# Mutating a nanobody against an Actinomycetes ATPase

The target was an ATPase from Actinomycetes, possibly a single domain of the full protein. Its site was a largely hydrophobic surface built from helices, strands and loops.

Target sequence: MGTVAAIGTRTGVCGLALAGVDVLVAEDPDAVRRAWRTLPATVALVLLTPEAAEALGDAVTAPATDRPLTVVLPS

Starting nanobody (VHH) sequence: QLQLVESGGGLVQAGGSLRLSCTASGSTDLMGWFRQGPGKEREFVASITTSDGNTYYVDSVKGRFTISRDNAKNTLYLQMNSLKSEDTAVYYCAALSYRGGVYFFHWGKGTRVTVSS

A model of the two together, with the target as the first chain:
Amino acid sequence: MGTVAAIGTRTGVCGLALAGVDVLVAEDPDAVRRAWRTLPATVALVLLTPEAAEALGDAVTAPATDRPLTVVLPS
Amino acid sequence: QLQLVESGGGLVQAGGSLRLSCTASGSTDLMGWFRQGPGKEREFVASITTSDGNTYYVDSVKGRFTISRDNAKNTLYLQMNSLKSEDTAVYYCAALSYRGGVYFFHWGKGTRVTVSS
């Protein structure tokens, strides 16, 4: 149970697990949206691959006080 | 191998200020600060994106803490003002780097901040 999670393709996010980031592999938009819905309340920061950020859209990734902060991983 | 070296931790009285520094040995794409207080899980504090300088803060530190980066020195800062006892923690520098098509998340060893009344 960590405060940092990552959502994206296996190859894009797999190395983050070695640093203690909670990695949720999601290879398509529906998988990304499911991963987002399953995030524990303890997660404060979500790292998103560009594809994952696009799947979630601005309504989800925009800053808001009632959800975790998101950062789009550079490509 | 990316290395992160923190400094600036110490003992400070409530209401005081402290500035943390973290120097990275190589390129980063995202840098930030996390902290772990007594009996607590490690929590996010603040981050800054290297390319555009966008910053993010946890609500409990907004208005009191400022994250910044000196690109020439490859150094991350956290200016902590109006410190409270609940800010007592080991503060960890963290960085994200991209290499060979894969993202890597790196942690520093941490620097202790103790806020006394």
């Amino acid at each position: 149970m960590g405060t940092v999670a990552a959502i994206g393709t296996r190859t894009g996010v797999c190395g983050l697990a070695l640093a203690g980031v909670d990695v949720l592999v999601a290879e398509d938009p529906d998988a990304v949206r499911r991963a987002w819905r399953t995030l524990p309340a303890t997660v404060a920061l979500v790292l998103l691959t560009p594809e994952a950020a696009e799947a979630l859209g601005d309504a989800v990734t925009a800053p808001a006080t009632d959800r975790p902060l998101t950062v789009v991983l550079p490509s | 191998q990316l290395q992160l070296v923190e400094s600036g931790g110490g003992l400070v009285q409530a209401g005081g200020s402290l500035r943390l520094s973290c120097t990275a040995s190589g390129s980063t794409d995202l840098m930030g600060w996390f902290r772990q207080g007594p009996g607590k899980e490690r929590e996010f504090v603040a981050s800054i994106t290297t390319s555009d300088g966008n910053t993010y803060y946890v609500d409990s530190v907004k208005g009191r803490f400022t994250i910044s980066r000196d690109n020439a020195k490859n150094t991350l800062y956290l200016q902590m003002n109006s410190l409270k006892s609940e800010d007592t923690a080991v503060y960890y520098c963290a960085a994200l780097s991209y290499r060979g098509g894969v993202y890597f998340f790196h942690w520093g060893k941490g620097t202790r901040v103790t806020v006394s009344s």

All structures and binding effects here were computed, and none was measured. Residues are numbered sequentially along each chain, without an antibody numbering scheme.

At the start, the nanobody's framework residues Phe34, Phe44 and Tyr56 lay against the target's strands. In its third binding loop, CDR3, Tyr103 reached between target Gly12 and the Leu73–Pro74 stretch near the C-terminus. Each mutant was made from, and compared with, the best design so far, called the baseline.

## L30W and V102S

Binder Leu30 rested on target Val71, while Val102 grazed target Thr11 and Gly15. Changing them to tryptophan and serine was predicted to be tolerated, with no clear gain, so the baseline stayed. The mutant had no reliable pose to show how either side chain fitted.

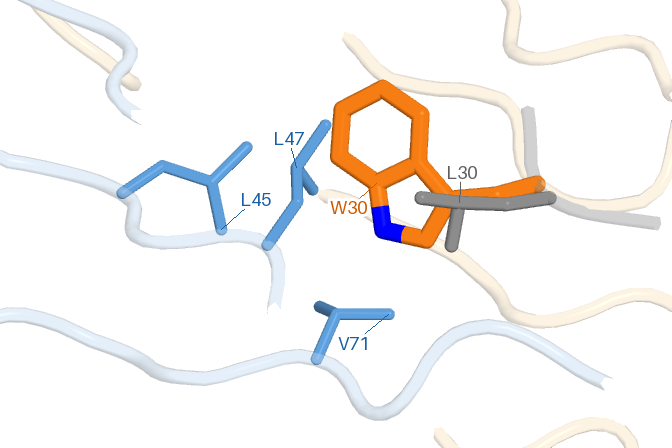
L30W beside target Leu45, Leu47 and Val71, with the old side chain gray, the new one orange and target residues blue. Each close-up shows one of several predicted models, with close polar atoms joined by dashes; some don't hold up in repeat predictions, and the text doesn't count them.

## L96Y and Y103W

Both mutations enlarged binder residues that touched target Leu73. Tyr103 also met target Gly12 and Pro74, hydrogen bonding to the proline's backbone. The predicted effect was negative. The new contacts were uncertain, but larger rings may have crowded each other, and tryptophan lacks tyrosine's hydroxyl.

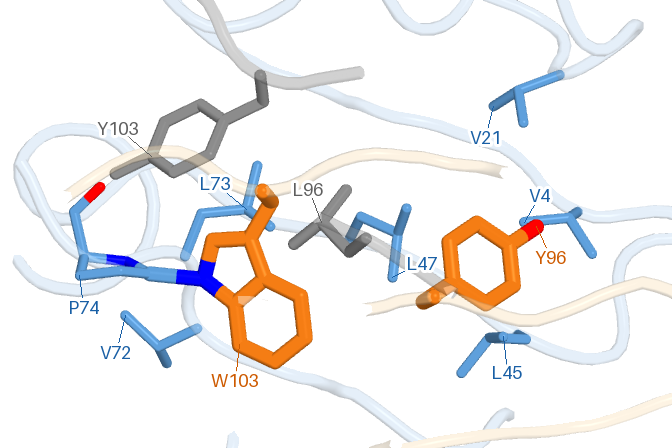
L96Y and Y103W, with target residues including Leu47, Leu73 and Pro74.

## D29L and Y56S

Leucine replaced binder Asp29, which sat against target Pro74, and serine replaced Tyr56, which covered target Leu69 and Val71. Predicted binding was essentially unchanged, and the starting design remained the baseline. Without a dependable pose, it was unclear whether both mutations were neutral or one offset the other.

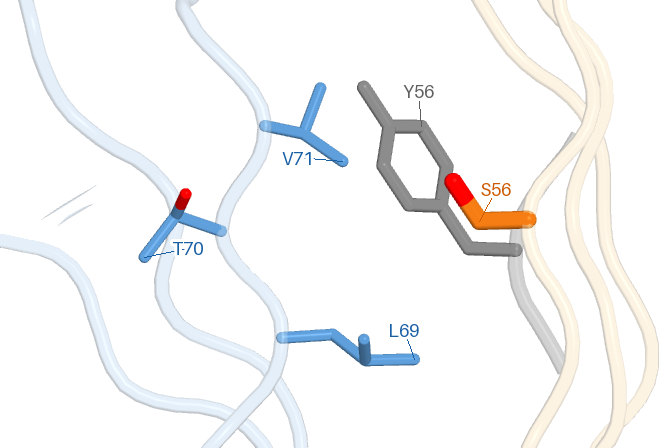
Y56S next to target Leu69, Thr70 and Val71.

## D29I and F105M

Binder Asp29, on target Pro74, became isoleucine. Phe105, whose ring lay across target Leu16, Ala19, Val21 and Leu47, became methionine. The pair was predicted to be advantageous and entered the baseline.

Ile29 kept the Pro74 contact, and binder Leu30 and Thr49 now reached that proline too. Met105 retained only Ala19. A nonpolar side chain plausibly suited the proline ring better than a carboxylate, which is costly to shield from water, and flexible methionine may have let CDR3 settle. Their separate contributions were unknown.

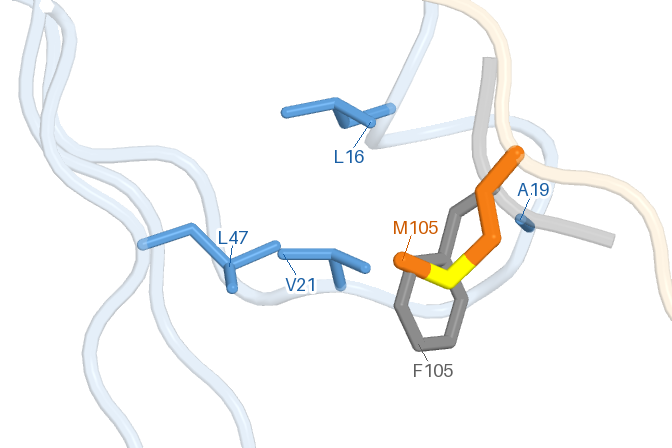
F105M among target Leu16, Ala19, Val21 and Leu47.

## T49L and F104H

This mutant put leucine at binder Thr49, a neighbor of target Pro74, and histidine at Phe104, which lay on target Gly15. Predicted binding was reduced.

Leu49 still touched Pro74, but His104 only brushed target Leu16. Binder Leu30, Phe34 and Arg42 lost contact with target Pro74, Leu45 and Met1, respectively. Glycine leaves a flat patch on a helix, which a phenyl ring may have covered better than the more polar histidine.

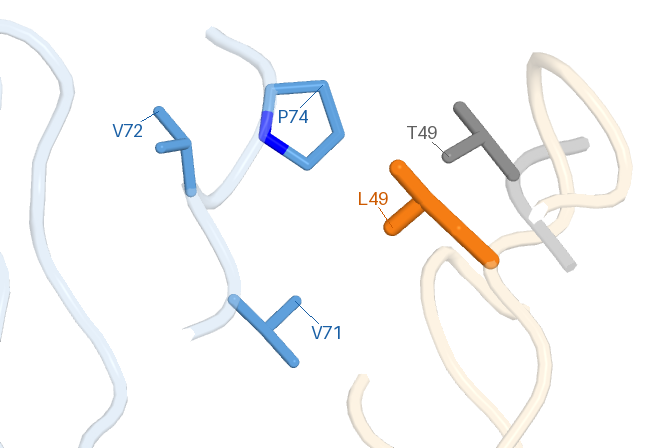
Binder T49L near target Val71, Val72 and Pro74.

## L96K and V102T

Binder Leu96, against target Leu73, became lysine, and Val102, against target Thr11, became threonine. These mutations were expected to reduce affinity sharply. No trustworthy pose emerged, though placing a charge beside a hydrophobic leucine was a likely cost.

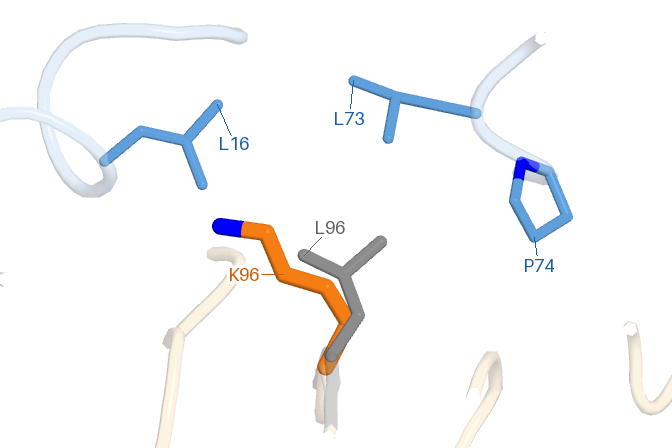
L96K laid onto the baseline pose, with target Leu16, Leu73 and Pro74.

## I29L and V102Q

Binder Ile29 contacted target Pro74, and Val102 contacted target Thr11. Swapping them for leucine and glutamine had a strongly negative predicted effect. The mutant could not be placed with confidence, so the contacts did not reveal whether altered branching or the longer polar side chain was responsible.

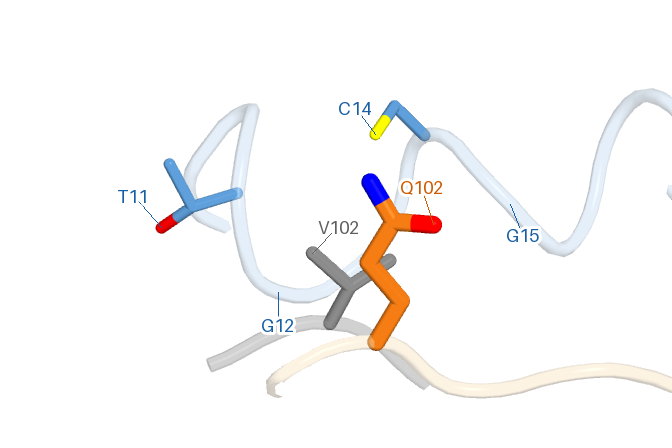
V102Q alongside target Thr11, Gly12, Cys14 and Gly15.

## Y103M and M105V

Methionine replaced binder Tyr103, which nestled among target Gly12, Leu16, Leu73 and Pro74 and hydrogen bonded to the backbones of Gly12 and Pro74. Valine replaced Met105, on target Ala19. The combination was predicted to be highly damaging. Its pose was unresolved, but methionine offered neither a ring nor a hydroxyl, and valine had a shorter reach.

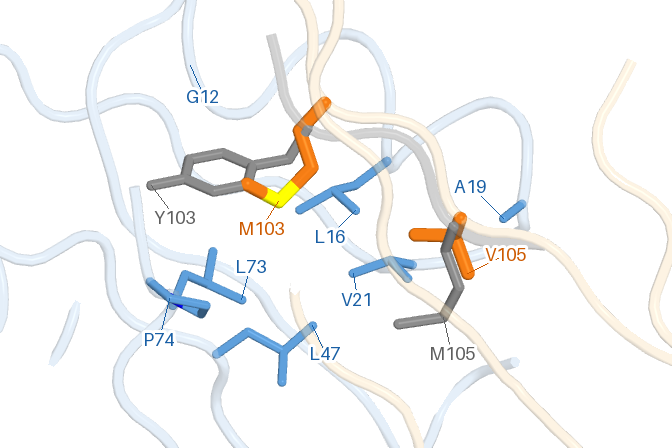
Y103M and M105V overlaid on the baseline pose, with target residues including Gly12, Leu16, Ala19 and Pro74.

## L30I and Y103T

Binder Leu30, beside target Pro74, became isoleucine, while Tyr103, bridging the target's helix and C-terminal loop, became threonine. Predicted binding was greatly reduced. No reliable contacts could be assigned. Threonine kept a hydroxyl, but probably on too short a side chain to span the same gap.

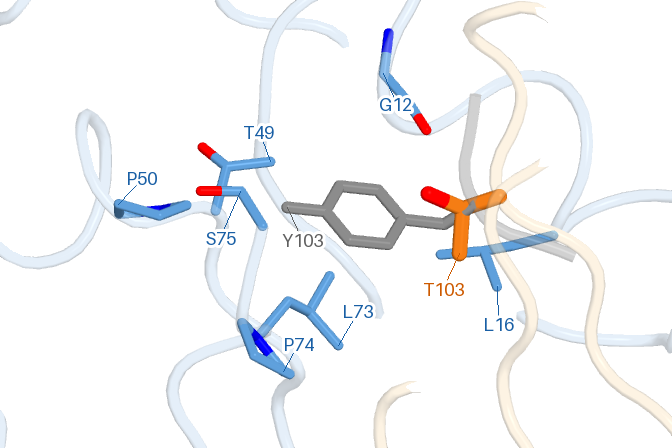
Y103T superimposed on the baseline pose, near target Gly12, Leu16, Leu73 and Pro74.

## G101H and Y103V

Histidine went in at binder Gly101, which skimmed target Thr11 and Gly12, and valine took Tyr103's place between target Gly12 and Pro74. The predicted effect was large and negative. With the pose uncertain, either mutation could have contributed: valine filled less space, and losing glycine may have restricted the loop's turn.

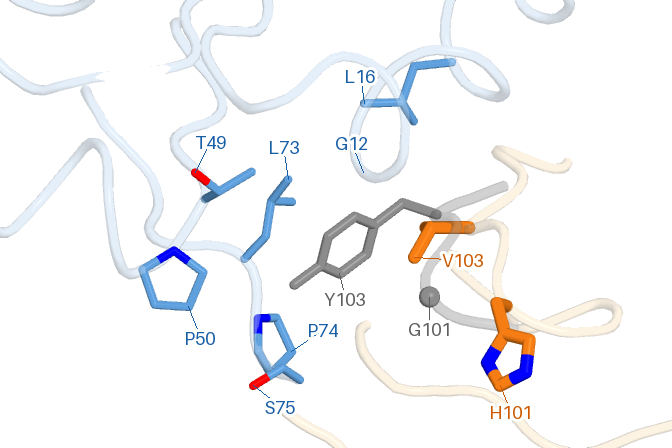
G101H and Y103V laid onto the baseline pose, with target Gly12, Leu16, Leu73 and Pro74.

## Y98H and Y103P

Binder Tyr98, which leaned on target Ser75, became histidine. Tyr103, whose backbone bonded to that of target Gly12, became proline. This pair was expected to reduce affinity substantially. Although no convincing complex was modelled, proline lacks a backbone NH and constrains the chain, so it may have distorted CDR3.

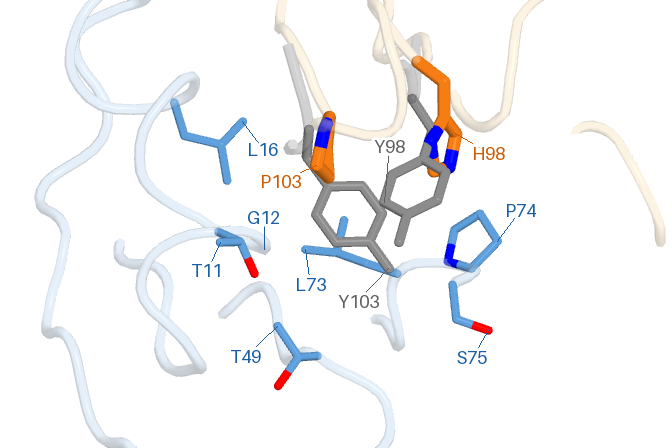
Y98H and Y103P, with target residues including Gly12, Pro74 and Ser75.

## G101E and Y103P

Here glutamate replaced binder Gly101, at the edge of target Thr11 and Gly12, and proline replaced Tyr103, between the target's helix and Pro74. The mutations were predicted to be severely damaging. Again the pose was unreliable. A similar loss with a different partner mutation pointed toward the proline, without isolating it.

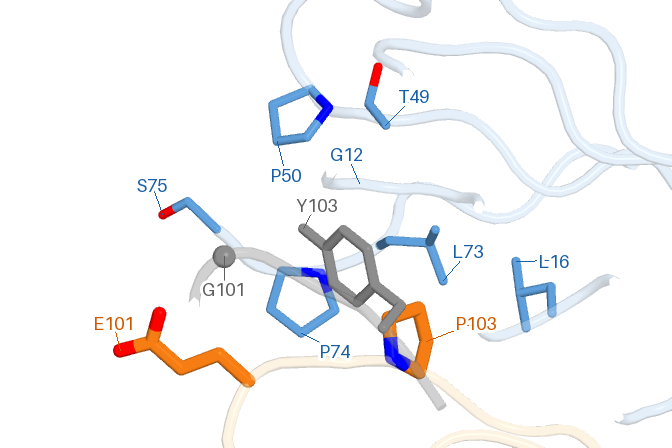
G101E and Y103P shown with target Gly12, Leu16, Leu73 and Pro74.

## L30W and L96I

Binder Leu30, on target Pro74, became tryptophan, and Leu96, on target Leu73, became isoleucine. Predicted binding was greatly improved, and both mutations joined D29I and F105M in the baseline.

Trp30 lay against target Leu73, and Ile96 touched both Leu16 and Leu73. Binder Tyr103 gained a backbone hydrogen bond with target Leu16, although Phe34 lost target Leu45. The new side chains seemed to fill the hydrophobic space around Leu73 more snugly. L30W had brought no gain alongside V102S in the starting design, so any benefit from tryptophan apparently depended on the residues that accompanied it.

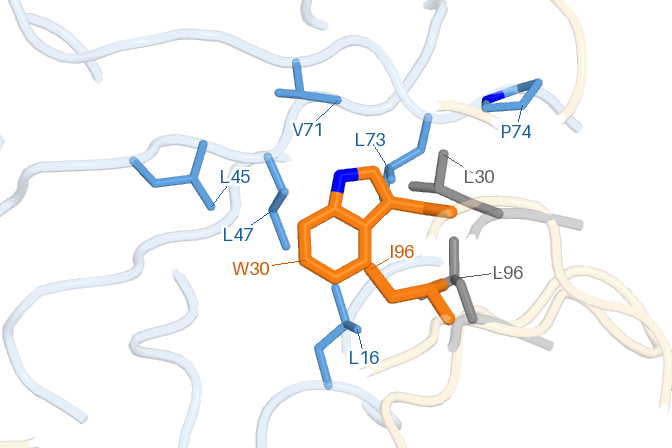
L30W and L96I amid target Leu16, Leu45, Leu47, Val71, Leu73 and Pro74.

## I29D and M105F

These mutations restored starting residues at binder Ile29, now touching target Leu73 and Pro74, and Met105, now touching target Ala19 and Val21. The predicted effect was strongly negative.

Asp29 kept only Pro74. Phe105 added target Leu16 and Leu47, and binder Trp107 gained packing against Ala19. However, target Leu16 lost its contact with Ile96 and its backbone bond with Tyr103, and binder Thr49 left Pro74. The rigid ring may have made its own contacts at its neighbors' expense, though the returning charge could also have mattered.

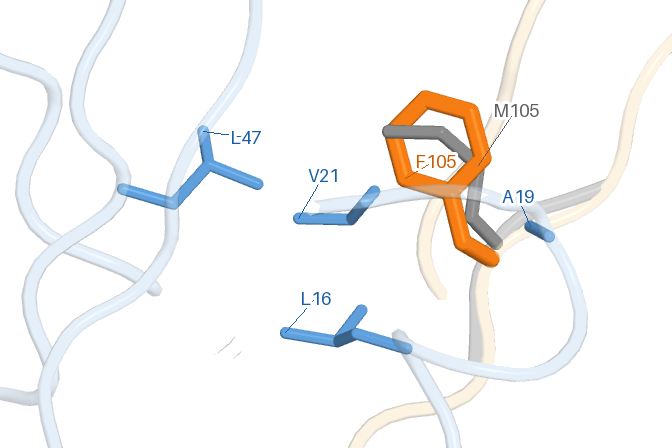
M105F facing target Leu16, Ala19, Val21 and Leu47.

## Y103F and F104Y

One mutation removed the hydroxyl from binder Tyr103, which now hydrogen bonded to the backbone of target Leu73 and Pro74. The other added a hydroxyl to Phe104, over target Gly15. Together they were expected to reduce affinity markedly.

Phe103 preserved the ring packing and the backbone bonds with target Gly12 and Leu16, but the bonds to Leu73 and Pro74 disappeared. Tyr104 stayed on Gly15, and binder Val102 settled against target Thr11. The missing hydroxyl was the likeliest explanation, since it could leave buried backbone groups without a partner, although a cost from Tyr104 remained possible.

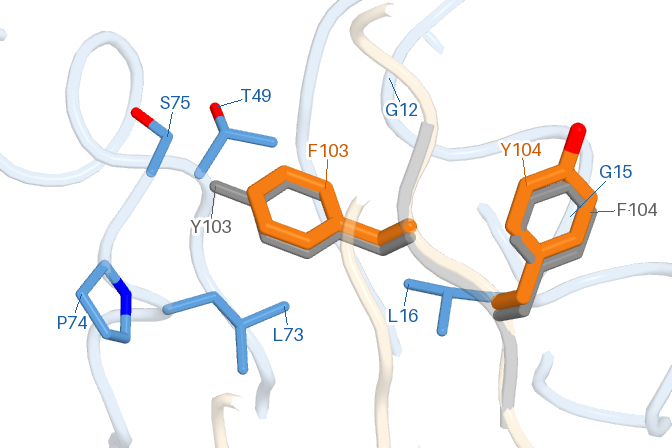
Y103F and F104Y, with target residues including Gly15, Leu73 and Pro74.

## Y103F and F104L

Phenylalanine replaced binder Tyr103, with its bonds to target Leu73 and Pro74, while leucine replaced Phe104 on target Gly15. Predicted binding fell steeply. This mutant gave no dependable pose, but the result fitted a need for the hydroxyl at 103. It also fitted a preference for phenylalanine at 104.

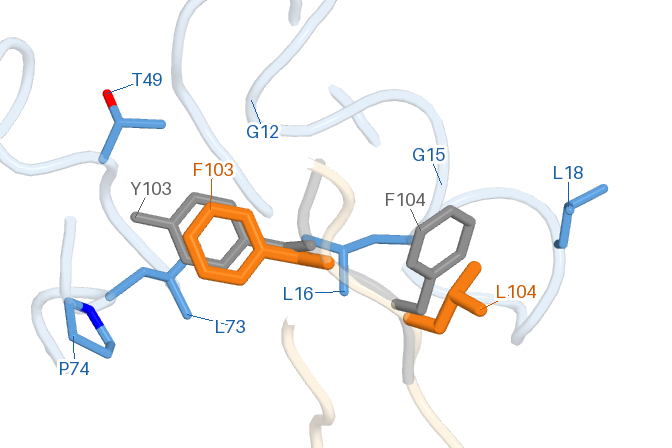
Y103F and F104L near target Gly12, Gly15, Leu18, Leu73 and Pro74.

## I96V and V102L

Binder Ile96, between target Leu16 and Leu73, was shortened to valine. Val102, in light contact with target Thr11, Gly12, Cys14 and Gly15, was lengthened to leucine. The pair was predicted to be very damaging.

Val96 held Leu73 but lost Leu16. Leu102 rested on Thr11, and binder Trp30 gained target Leu45. Those additions apparently did not compensate for breaking the bridge between the target leucines, though Leu102 may have carried its own penalty.

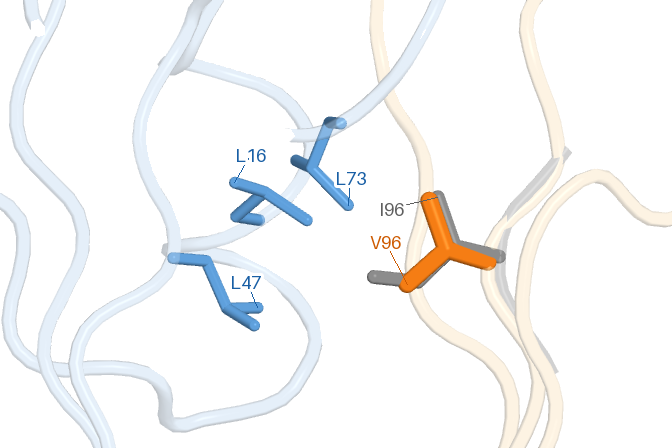
I96V beside target Leu16, Leu47 and Leu73.

## The final design: D29I, L30W, L96I and F105M

The best design carried these four mutations. Its predicted binding was far better than that of the starting nanobody, and its interface was modelled with confidence.

Final sequence: QLQLVESGGGLVQAGGSLRLSCTASGSTIWMGWFRQGPGKEREFVASITTSDGNTYYVDSVKGRFTISRDNAKNTLYLQMNSLKSEDTAVYYCAAISYRGGVYFMHWGKGTRVTVSS

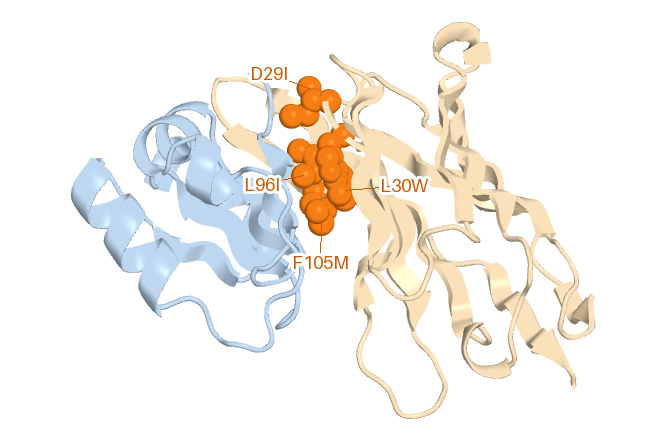
The final complex, with the target pale blue, the binder pale orange and the side chains of D29I, L30W, L96I and F105M as orange spheres.

## What this target wants from a binder

The predictions favored close hydrophobic packing around target Leu16, Leu73 and Pro74, combined with hydrogen bonds to the target's backbone. Because mutations came in pairs, preferences at single positions remained inferences.

Tyrosine at binder position 103 had the most consistent support. Its backbone bonded to the target's helix, its ring filled the gap, and its hydroxyl reached the C-terminal loop. Around it, the predictions favored isoleucine at 96 to span Leu16 and Leu73, tryptophan at 30 against Leu73, and isoleucine at 29 and threonine at 49 beside Pro74. Phenylalanine at 104 suited target Gly15, and flexible methionine at 105 suited Ala19 and Val21.

Binder Phe34, Phe44 and Tyr56 supplied aromatic cover for the strands, while Arg42 and Trp107 bonded to the target's backbone. Of these, only Tyr56 was varied, in a pair predicted to be tolerated.

The predictions argued against replacing Tyr103, even with another aromatic residue, against charge at 29 or 96, and against shortening Ile96. They also discouraged adding bulk simply to gain contacts, as with phenylalanine at 105, when neighboring residues lost their hold on target Leu16.